Redesigning a nanobody against XisI

The target is the XisI protein from the Terrabacteria group: MDRLAKYRQIVRTFLMEYSKTKPINDDIEIQVLFDTEHDHYQIVDLGWDGHNRIYSCPIHLDIRDGKVWIQRNQTDELIAQELVLMGVAREDIVLGLQPPYARQFTSYGVA

The starting nanobody, numbered sequentially rather than by an antibody scheme: DVQLQASGGGSVQAGGSLRLSCVASQNIRRFRVMGWYRQVPGSQRERVALIFPDWTDYAGSVEGRFTISRDNAKNSIYLQMNNLKPEDSAVYYCRAVKRREYWGQGTQVTVSS

This is the structural model for those sequences.
């Protein structure tokens, strides 16, 4: 399997496993949304907390220019570290949720 | 708190077969990935085969010859190694990942001409 195809499978696996093992409120659904044509991968929480409508995206990952971009992480998961353990090279992870100038001070890639 | 026990190594003639086993002390359904790595003296460990919940990945040098599989009831993964070559000689290590990585003790595979 080539490197890009491997990264797609790792991202898909991570999000599928997140959705299966994460504790959920009975009134909140966790949806896994994969746009495999444009390499956009996200989790959406949707449902109700009492009378409050819940609709949020706690995780958004992209694959762009051969790298895995962490665009949003509103969870307690250490997504970059988990991706490394699953086989993504550290230089191929971009912390897209940080401004470009800050990325050079991490141990991850810059784009 | 996770122990992995690798076995099944040994000596075999080129073209032969071996089957490696790795038994985990915990339910293997909890791991995000398990797999086999190998190491010859003086080199870094290299990936051989990985098994994820619904897919597998092989190094190019072993694809078509090696097969990784899982038995959840026995908390085990296996590596079926066919058409072995002298360059497959190495210590083989089992790895599992759940929030961190865990390694088994190695099992020696020696393939002679």
């Amino acid at each position: 399997m080539d490197r890009l195809a491997k990264y797609r499978q790792i991202v898909r696996t991570f999000l599928m496993e997140y959705s299966k093992t994460k504790p959920i409120n009975d009134d909140i659904e966790i949806q896994v949304l994969f746009d495999t044509e444009h390499d956009h991968y996200q989790i959406v929480d949707l449902g109700w907390d009492g009378h409050n409508r819940i609709y949020s995206c706690p995780i958004h990952l992209d694959i762009r220019d051969g790298k895995v971009w962490i665009q949003r992480n509103q969870t307690d998961e250490l997504i970059a570290q988990e991706l490394v353990l699953m086989g993504v090279a550290r230089e191929d992870i971009v912390l897209g949720l940080q401004p470009p100038y800050a990325r050079q001070f991490t141990s991850y890639g810059v784009a | 708190d996770v122990q992995l026990q690798a076995s099944g190594g040994g000596s075999v003639q080129a073209g032969g077969s071996l089957r490696l086993s790795c038994v985990a002390s915990q339910n293997i359904r909890r791991f995000r990935v398990m797999g086999w790595y190998r190491q010859v003296p003086g080199s870094q460990r290299e990936r051989v085969a990985l098994i994820f919940p619904d897919w597998t990945d092989y190094a190019g040098s072993v694809e078509g010859r090696f097969t990784i599989s899982r038995d959840n009831a026995k908390n085990s993964i296996y590596l079926q190694m066919n058409n072995l070559k002298p360059e497959d000689s190495a210590v083989y290590y089992c790895r599992a990942v759940k929030r961190r990585e865990y390694w088994g003790q190695g099992t020696q595979v020696t393939v002679s001409s």

Every structure and every shift in binding described here comes from computation, not from measurement.

1. Arg32Ser in CDR1 and Pro53Glu in CDR2 are together predicted to impair binding severely. In the parent, the binder's Arg32 lies against target Phe14 and Met86 and forms salt bridges with Glu77 and Glu82, while its Pro53 rests on target Thr13 and Glu17. The mutant cannot be placed reliably. Serine gives up both reach and charge, and the new glutamate may repel Glu17, so either could be responsible. The starting design remains the parent.

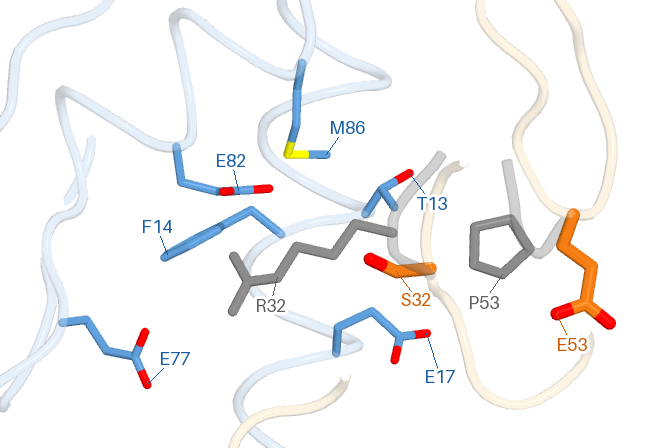
Arg32Ser and Pro53Glu, with old side chains in gray, new ones in orange and target residues, including Glu17, Glu77 and Glu82, in blue. Each close-up shows one of several predicted models, with close polar atoms joined by dashes; some don't hold up in repeat predictions, and the text doesn't count them.

2. With Trp55Tyr and Asp57Thr, both in CDR2, predicted binding is far weaker. The parent's Trp55 covers target Met1, Gln9 and Ile10 and hydrogen-bonds to Thr13, and its Asp57 pairs with target Lys6. No dependable complex emerges for the mutant, perhaps because tyrosine offers a smaller ring and threonine has no charge for the lysine. Neither is kept.

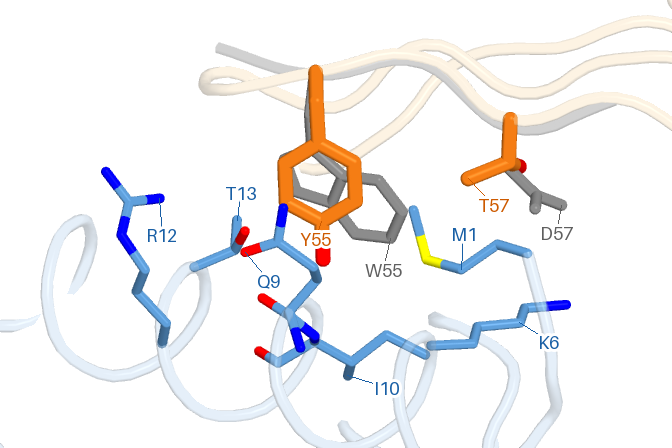
Trp55Tyr and Asp57Thr, overlaid on the parent's pose near target Met1, Lys6, Ile10 and Thr13.

3. The CDR3 mutant Arg95Thr, Arg99Asp is much less likely to bind, by the model. The binder's Arg95 normally hydrogen-bonds to the backbone of target Leu85, and its Arg99 grazes Glu82 and Leu85. The new arrangement is uncertain, but threonine is probably too short for that bond, and aspartate would bring negative charge toward an acidic patch. The parent stands.

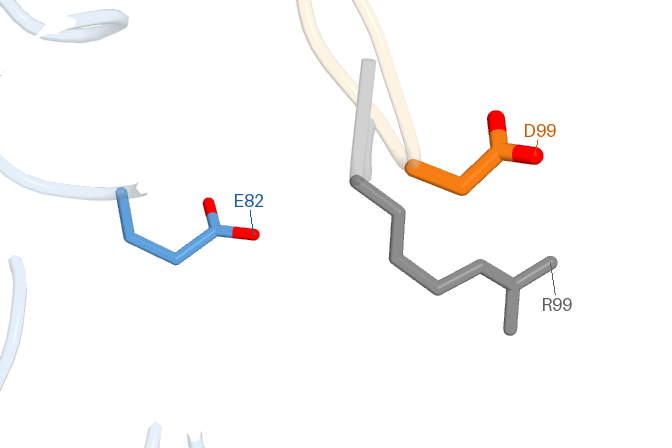
Arg99Asp, overlaid on the parent's pose beside target Glu82.

4. Arg29Ser and Phe31Leu in CDR1, with Phe52Gly in CDR2, are predicted to improve binding. Binder positions 29 and 31 have no lasting contact with the target before or after, and glycine gives up the packing of Phe52 against target Ile10 and Met86. Elsewhere, the binder's Asp57 gains contact with Met1 and its Pro53 loses Glu17. These contacts do not explain the gain. This mutant becomes the parent.

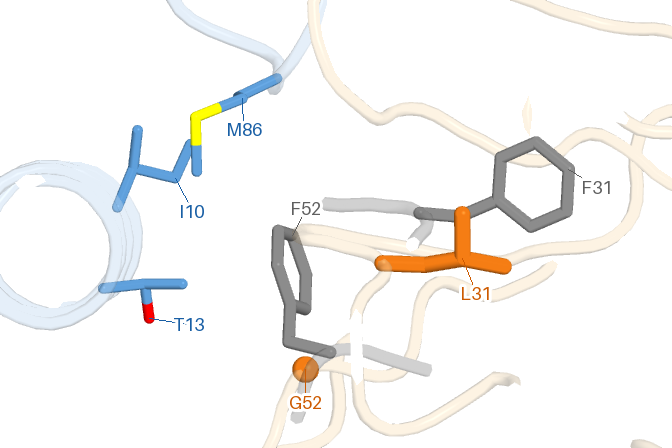
Phe52Gly and Phe31Leu, with target Ile10, Thr13 and Met86.

5. Combining Pro53Glu in CDR2 with Val97Ile and Glu101Tyr in CDR3 makes predicted binding much weaker. In the parent, Pro53 sits on target Thr13, while Val97 and Glu101 both lean on target Leu85. The mutant has no trustworthy placement and is dropped. Bulkier side chains might crowd Leu85, though Pro53Glu, shared with the first mutant, is also a suspect.

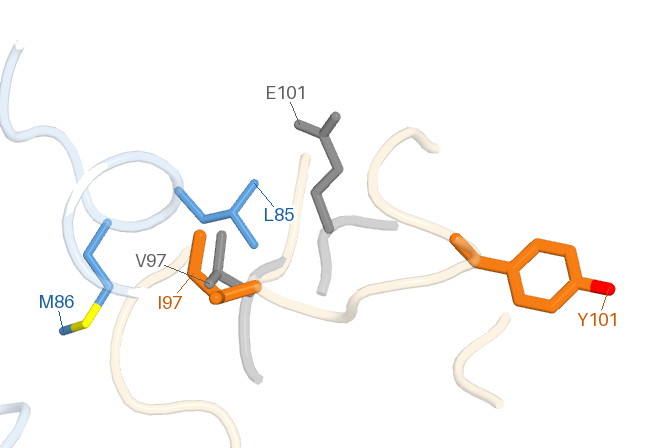
Val97Ile and Glu101Tyr, superimposed on the parent's pose by target Leu85 and Met86.

6. Arg32Ala, Pro53Phe and Asp57Ser, spanning CDR1 and CDR2, are predicted to impair binding greatly. The parent's Arg32 packs against target Phe14, Glu17 and Met86 while pairing with Glu77 and Glu82, a span alanine cannot cover. The other substitutions alter the binder's contact points with Thr13 and with Met1 and Lys6. With the complex unresolved, the loss cannot be pinned on any one of them, and the parent is unchanged.

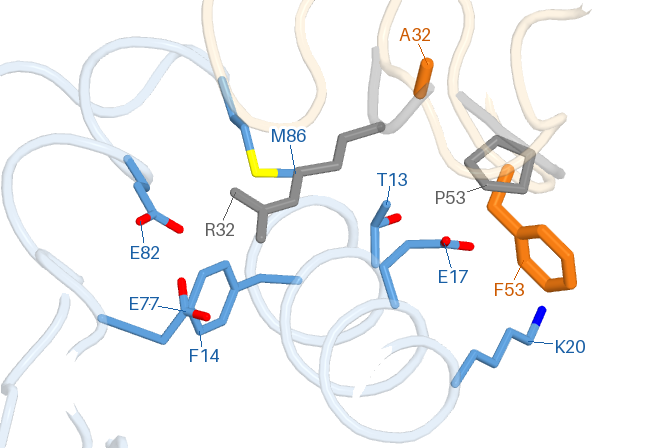
Arg32Ala and Pro53Phe, set on the parent's pose with target Thr13, Phe14, Glu77 and Glu82.

7. Predicted binding is far weaker for the CDR2 pair Leu50Phe and Trp55Tyr. The binder's Leu50 only brushes target Lys6 and Met86, whereas its Trp55 lies along the helix bearing Gln9, Ile10 and Thr13. The mutant finds no convincing fit and is set aside. Trp55Tyr has now accompanied two large losses, which suggests that the broad indole and its hydrogen bond matter, although neither mutant isolates it.

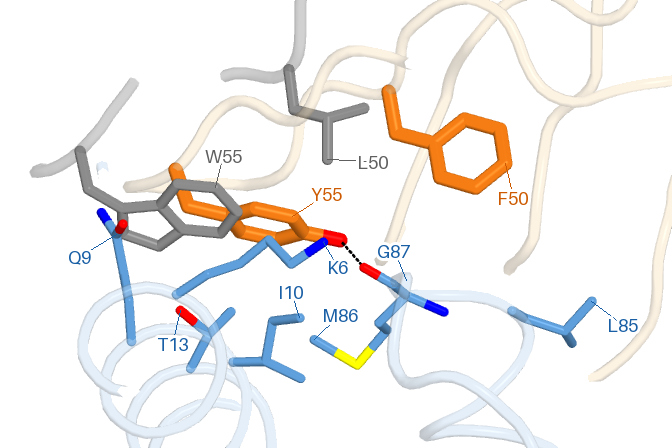
Trp55Tyr and Leu50Phe, with target Lys6, Gln9, Ile10, Thr13 and Met86.

8. Asp57Gly in CDR2 and Arg95Lys in CDR3 leave the nanobody much less likely to bind, by the model. Glycine removes the side chain that meets target Met1 and Lys6. Lysine keeps the charge of Arg95, but it is shorter and lacks the guanidinium group, so it may miss the backbone of target Leu85. The mutant's position is too uncertain to check this, and the parent is retained.

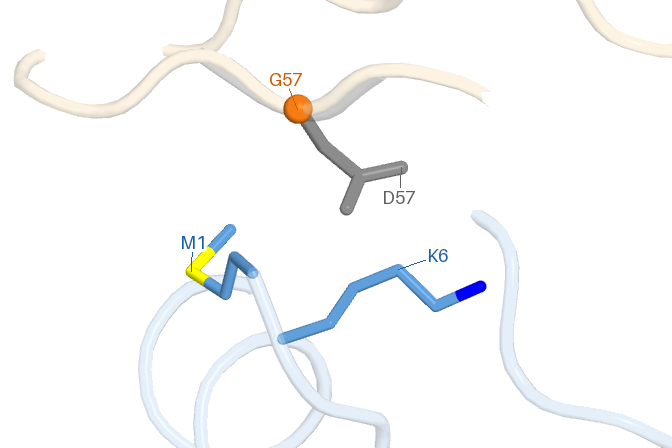
Asp57Gly, overlaid on the parent's pose next to target Met1 and Lys6.

9. Val33Ile in CDR1 plus Asp57Met in CDR2 is predicted to impair binding sharply. The parent's Val33 packs against target Met86, and its Asp57 against Met1 and Lys6. No reliable new contacts can be read. Isoleucine's extra carbon may overfill a snug spot, or methionine may be a poor neighbor for the charged lysine. Both are discarded.

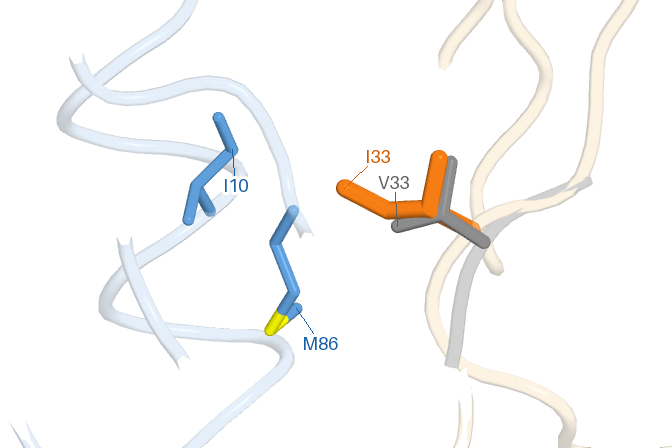
Val33Ile, superimposed on the parent's pose near target Ile10 and Met86.

10. For Pro53Thr and Asp57Asn in CDR2 with Arg99Lys in CDR3, predicted binding is far weaker. In this parent, Pro53 meets target Thr13, Asp57 meets Met1 and Lys6, and Arg99 forms a salt bridge with Glu77. The substitutions look mild, yet the complex is no longer well defined. Losing proline's rigidity, aspartate's charge or arginine's reach could each contribute. None carries forward.

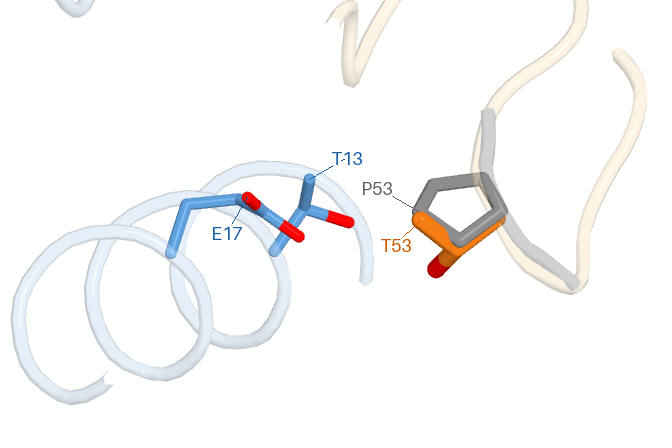
Pro53Thr, set on the parent's pose beside target Thr13 and Glu17.

11. The model finds Arg32Leu in CDR1, with Pro53Met and Asp57Ile in CDR2, much less likely to bind. Leucine could in principle suit target Phe14 and Met86, but it cannot replace the salt bridges from the binder's Arg32 to Glu77 and Glu82. Isoleucine likewise offers no charge to target Lys6. There is no credible bound arrangement, hinting that hydrophobicity alone does not serve these positions. The parent stays.

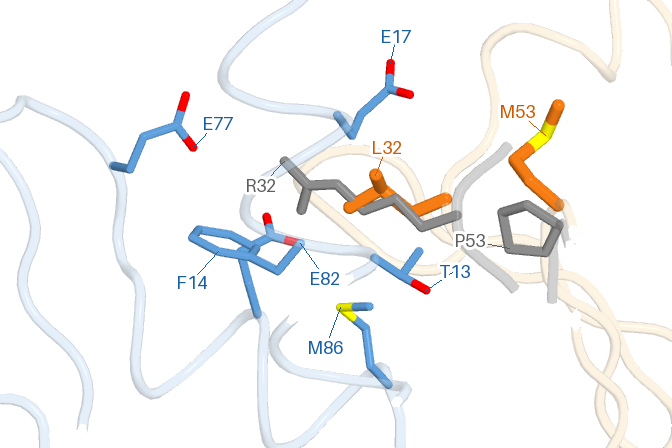
Arg32Leu and Pro53Met, with target Thr13, Phe14, Glu77, Glu82 and Met86.

12. With Arg32Lys in CDR1 and Gly52Tyr in CDR2, predicted binding is stronger. The binder's Lys32 keeps the packing against target Phe14, Glu17 and Met86 and the salt bridge to Glu82, but not the one to Glu77. Where glycine made no lasting contact, Tyr52 lies on target Ile10 and Met86 and hydrogen-bonds to the Met86 backbone. The binder's Pro53 also regains Glu17, and its Asp57 trades contact with Met1 for a salt bridge to Lys6. Tyrosine's ring and hydroxyl plausibly help, but its effect cannot be separated from lysine's. Both pass into the new parent.

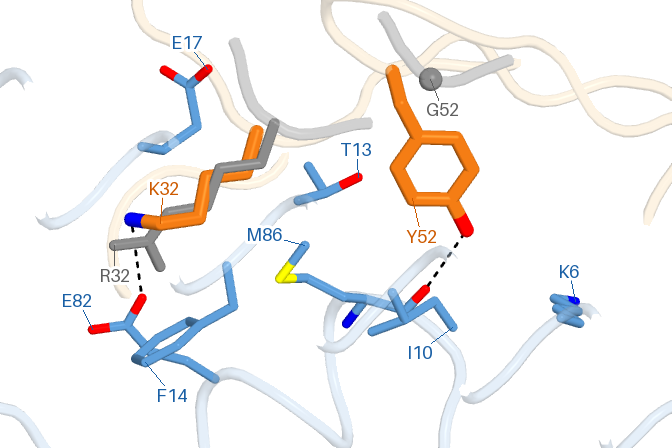
Arg32Lys and Gly52Tyr, with target Ile10, Phe14, Glu17, Glu82 and Met86.

13. Tyr52His in CDR2 and Arg100Tyr in CDR3 are predicted to impair binding heavily. Histidine is smaller and more polar than tyrosine and may not reproduce its hold on target Ile10 and Met86. Yet an earlier parent managed with glycine here, so lost packing is an incomplete explanation. Replacing the binder's Arg100, which just skims target Leu85, could matter too. The mutant cannot be positioned with confidence and is not kept.

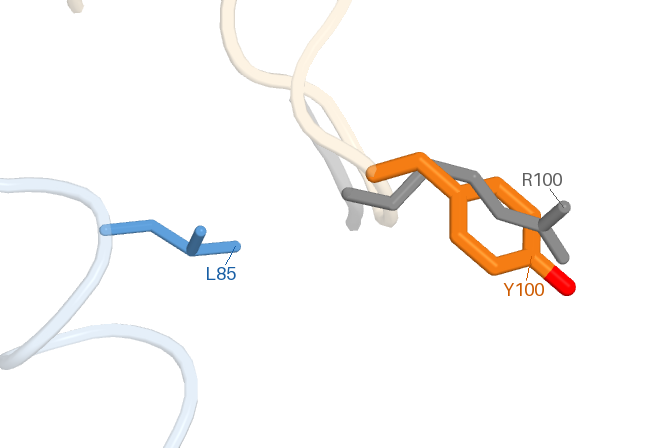
Arg100Tyr, overlaid on the parent's pose by target Leu85.

14. Pairing Val33Ile in CDR1 with Pro53Val in CDR2 gives much weaker predicted binding. The parent's Val33 touches target Met86, and its Pro53 touches Thr13 and Glu17, while the mutant's contacts remain unclear. Both replacements are nonpolar like the originals, so side-chain fit or loop shape seems a likelier cause than polarity. The parent holds.

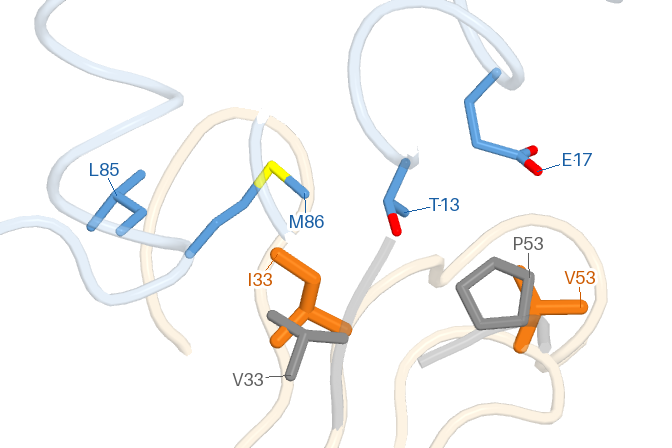
Val33Ile and Pro53Val, superimposed on the parent's pose with target Thr13, Glu17, Leu85 and Met86.

15. Arg30Lys in CDR1 with Arg99Leu in CDR3 is far less likely to bind, by the model. In the parent, Arg30 brushes target Thr21 and Arg99 brushes Gln81 and Leu85. The mutant sits on the target differently, with Lys30 making no lasting contact and Leu99 packing against target Tyr18 and Glu77. Leucine may encourage a less favorable arrangement, so a new contact need not mean progress. The mutant is dropped.

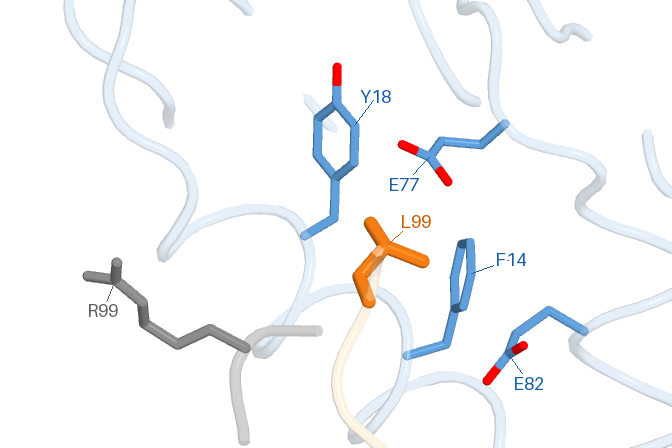
Arg99Leu, with the parent laid onto the mutant's pose near target Phe14, Tyr18, Glu77 and Glu82.

16. Arg30Ser and Leu31Phe, both in CDR1, are predicted to improve binding. Serine gives up a glancing contact with target Thr21, and position 31, now back to its starting residue, still has no steady partner. The gains appear elsewhere: the binder's Trp55 reaches target Lys6, and its Arg99 forms a salt bridge with Asp76 and packs against Glu82. An indirect effect on how the loops settle is plausible, though neither substitution is tested alone. Both are kept.

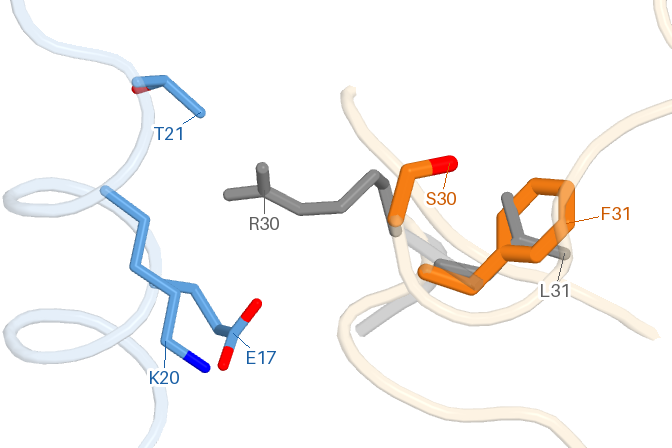
Arg30Ser and Leu31Phe, with target Glu17, Lys20 and Thr21.

Mutant 16 is the best design overall, with a confidently modelled interface and far stronger predicted binding than the start. Its net substitutions are Arg29Ser, Arg30Ser, Arg32Lys and Phe52Tyr.

Its sequence is: DVQLQASGGGSVQAGGSLRLSCVASQNISSFKVMGWYRQVPGSQRERVALIYPDWTDYAGSVEGRFTISRDNAKNSIYLQMNNLKPEDSAVYYCRAVKRREYWGQGTQVTVSS

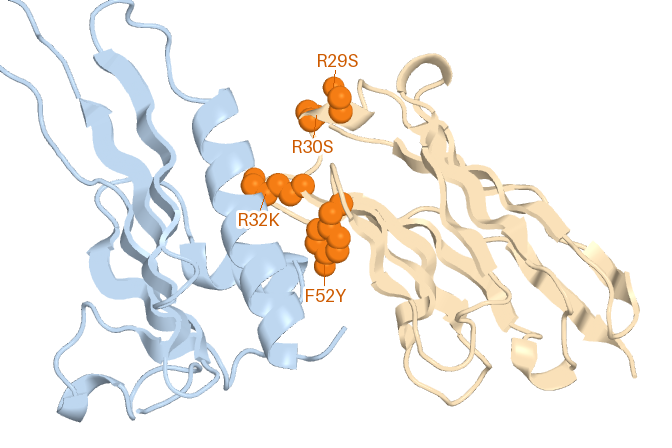
The whole final complex, with the target in pale blue, the binder in pale orange and side chains that differ from the start as orange spheres.

The predictions favor a binder that covers the target's helical residues Ile10, Phe14, Leu85 and Met86 and complements the charges around them. In CDR1, that means a long, positive side chain at 32, able to lie across target Phe14 and Met86 and reach Glu82, beside a compact valine at 33. Serines at 29 and 30 are compatible with this fit, though they make no steady contact.

In CDR2, the favored set is Tyr52 for packing and a backbone hydrogen bond at target Met86, Pro53 against Thr13 and Glu17, Trp55 along Gln9, Ile10 and Thr13, and an acidic Asp57 opposite Lys6. In CDR3, it is Arg95, Val97 and Glu101 around target Leu85, with Arg99 facing the target's acidic loop at Asp76 and Glu77.

The predictions disfavor mutants that remove the positive charge at binder position 32 or 99, enlarge Val33, or replace Pro53, Trp55, Asp57 or Arg95, even with similar residues. Because every mutant combines substitutions, these are patterns across designs rather than proven effects of single residues.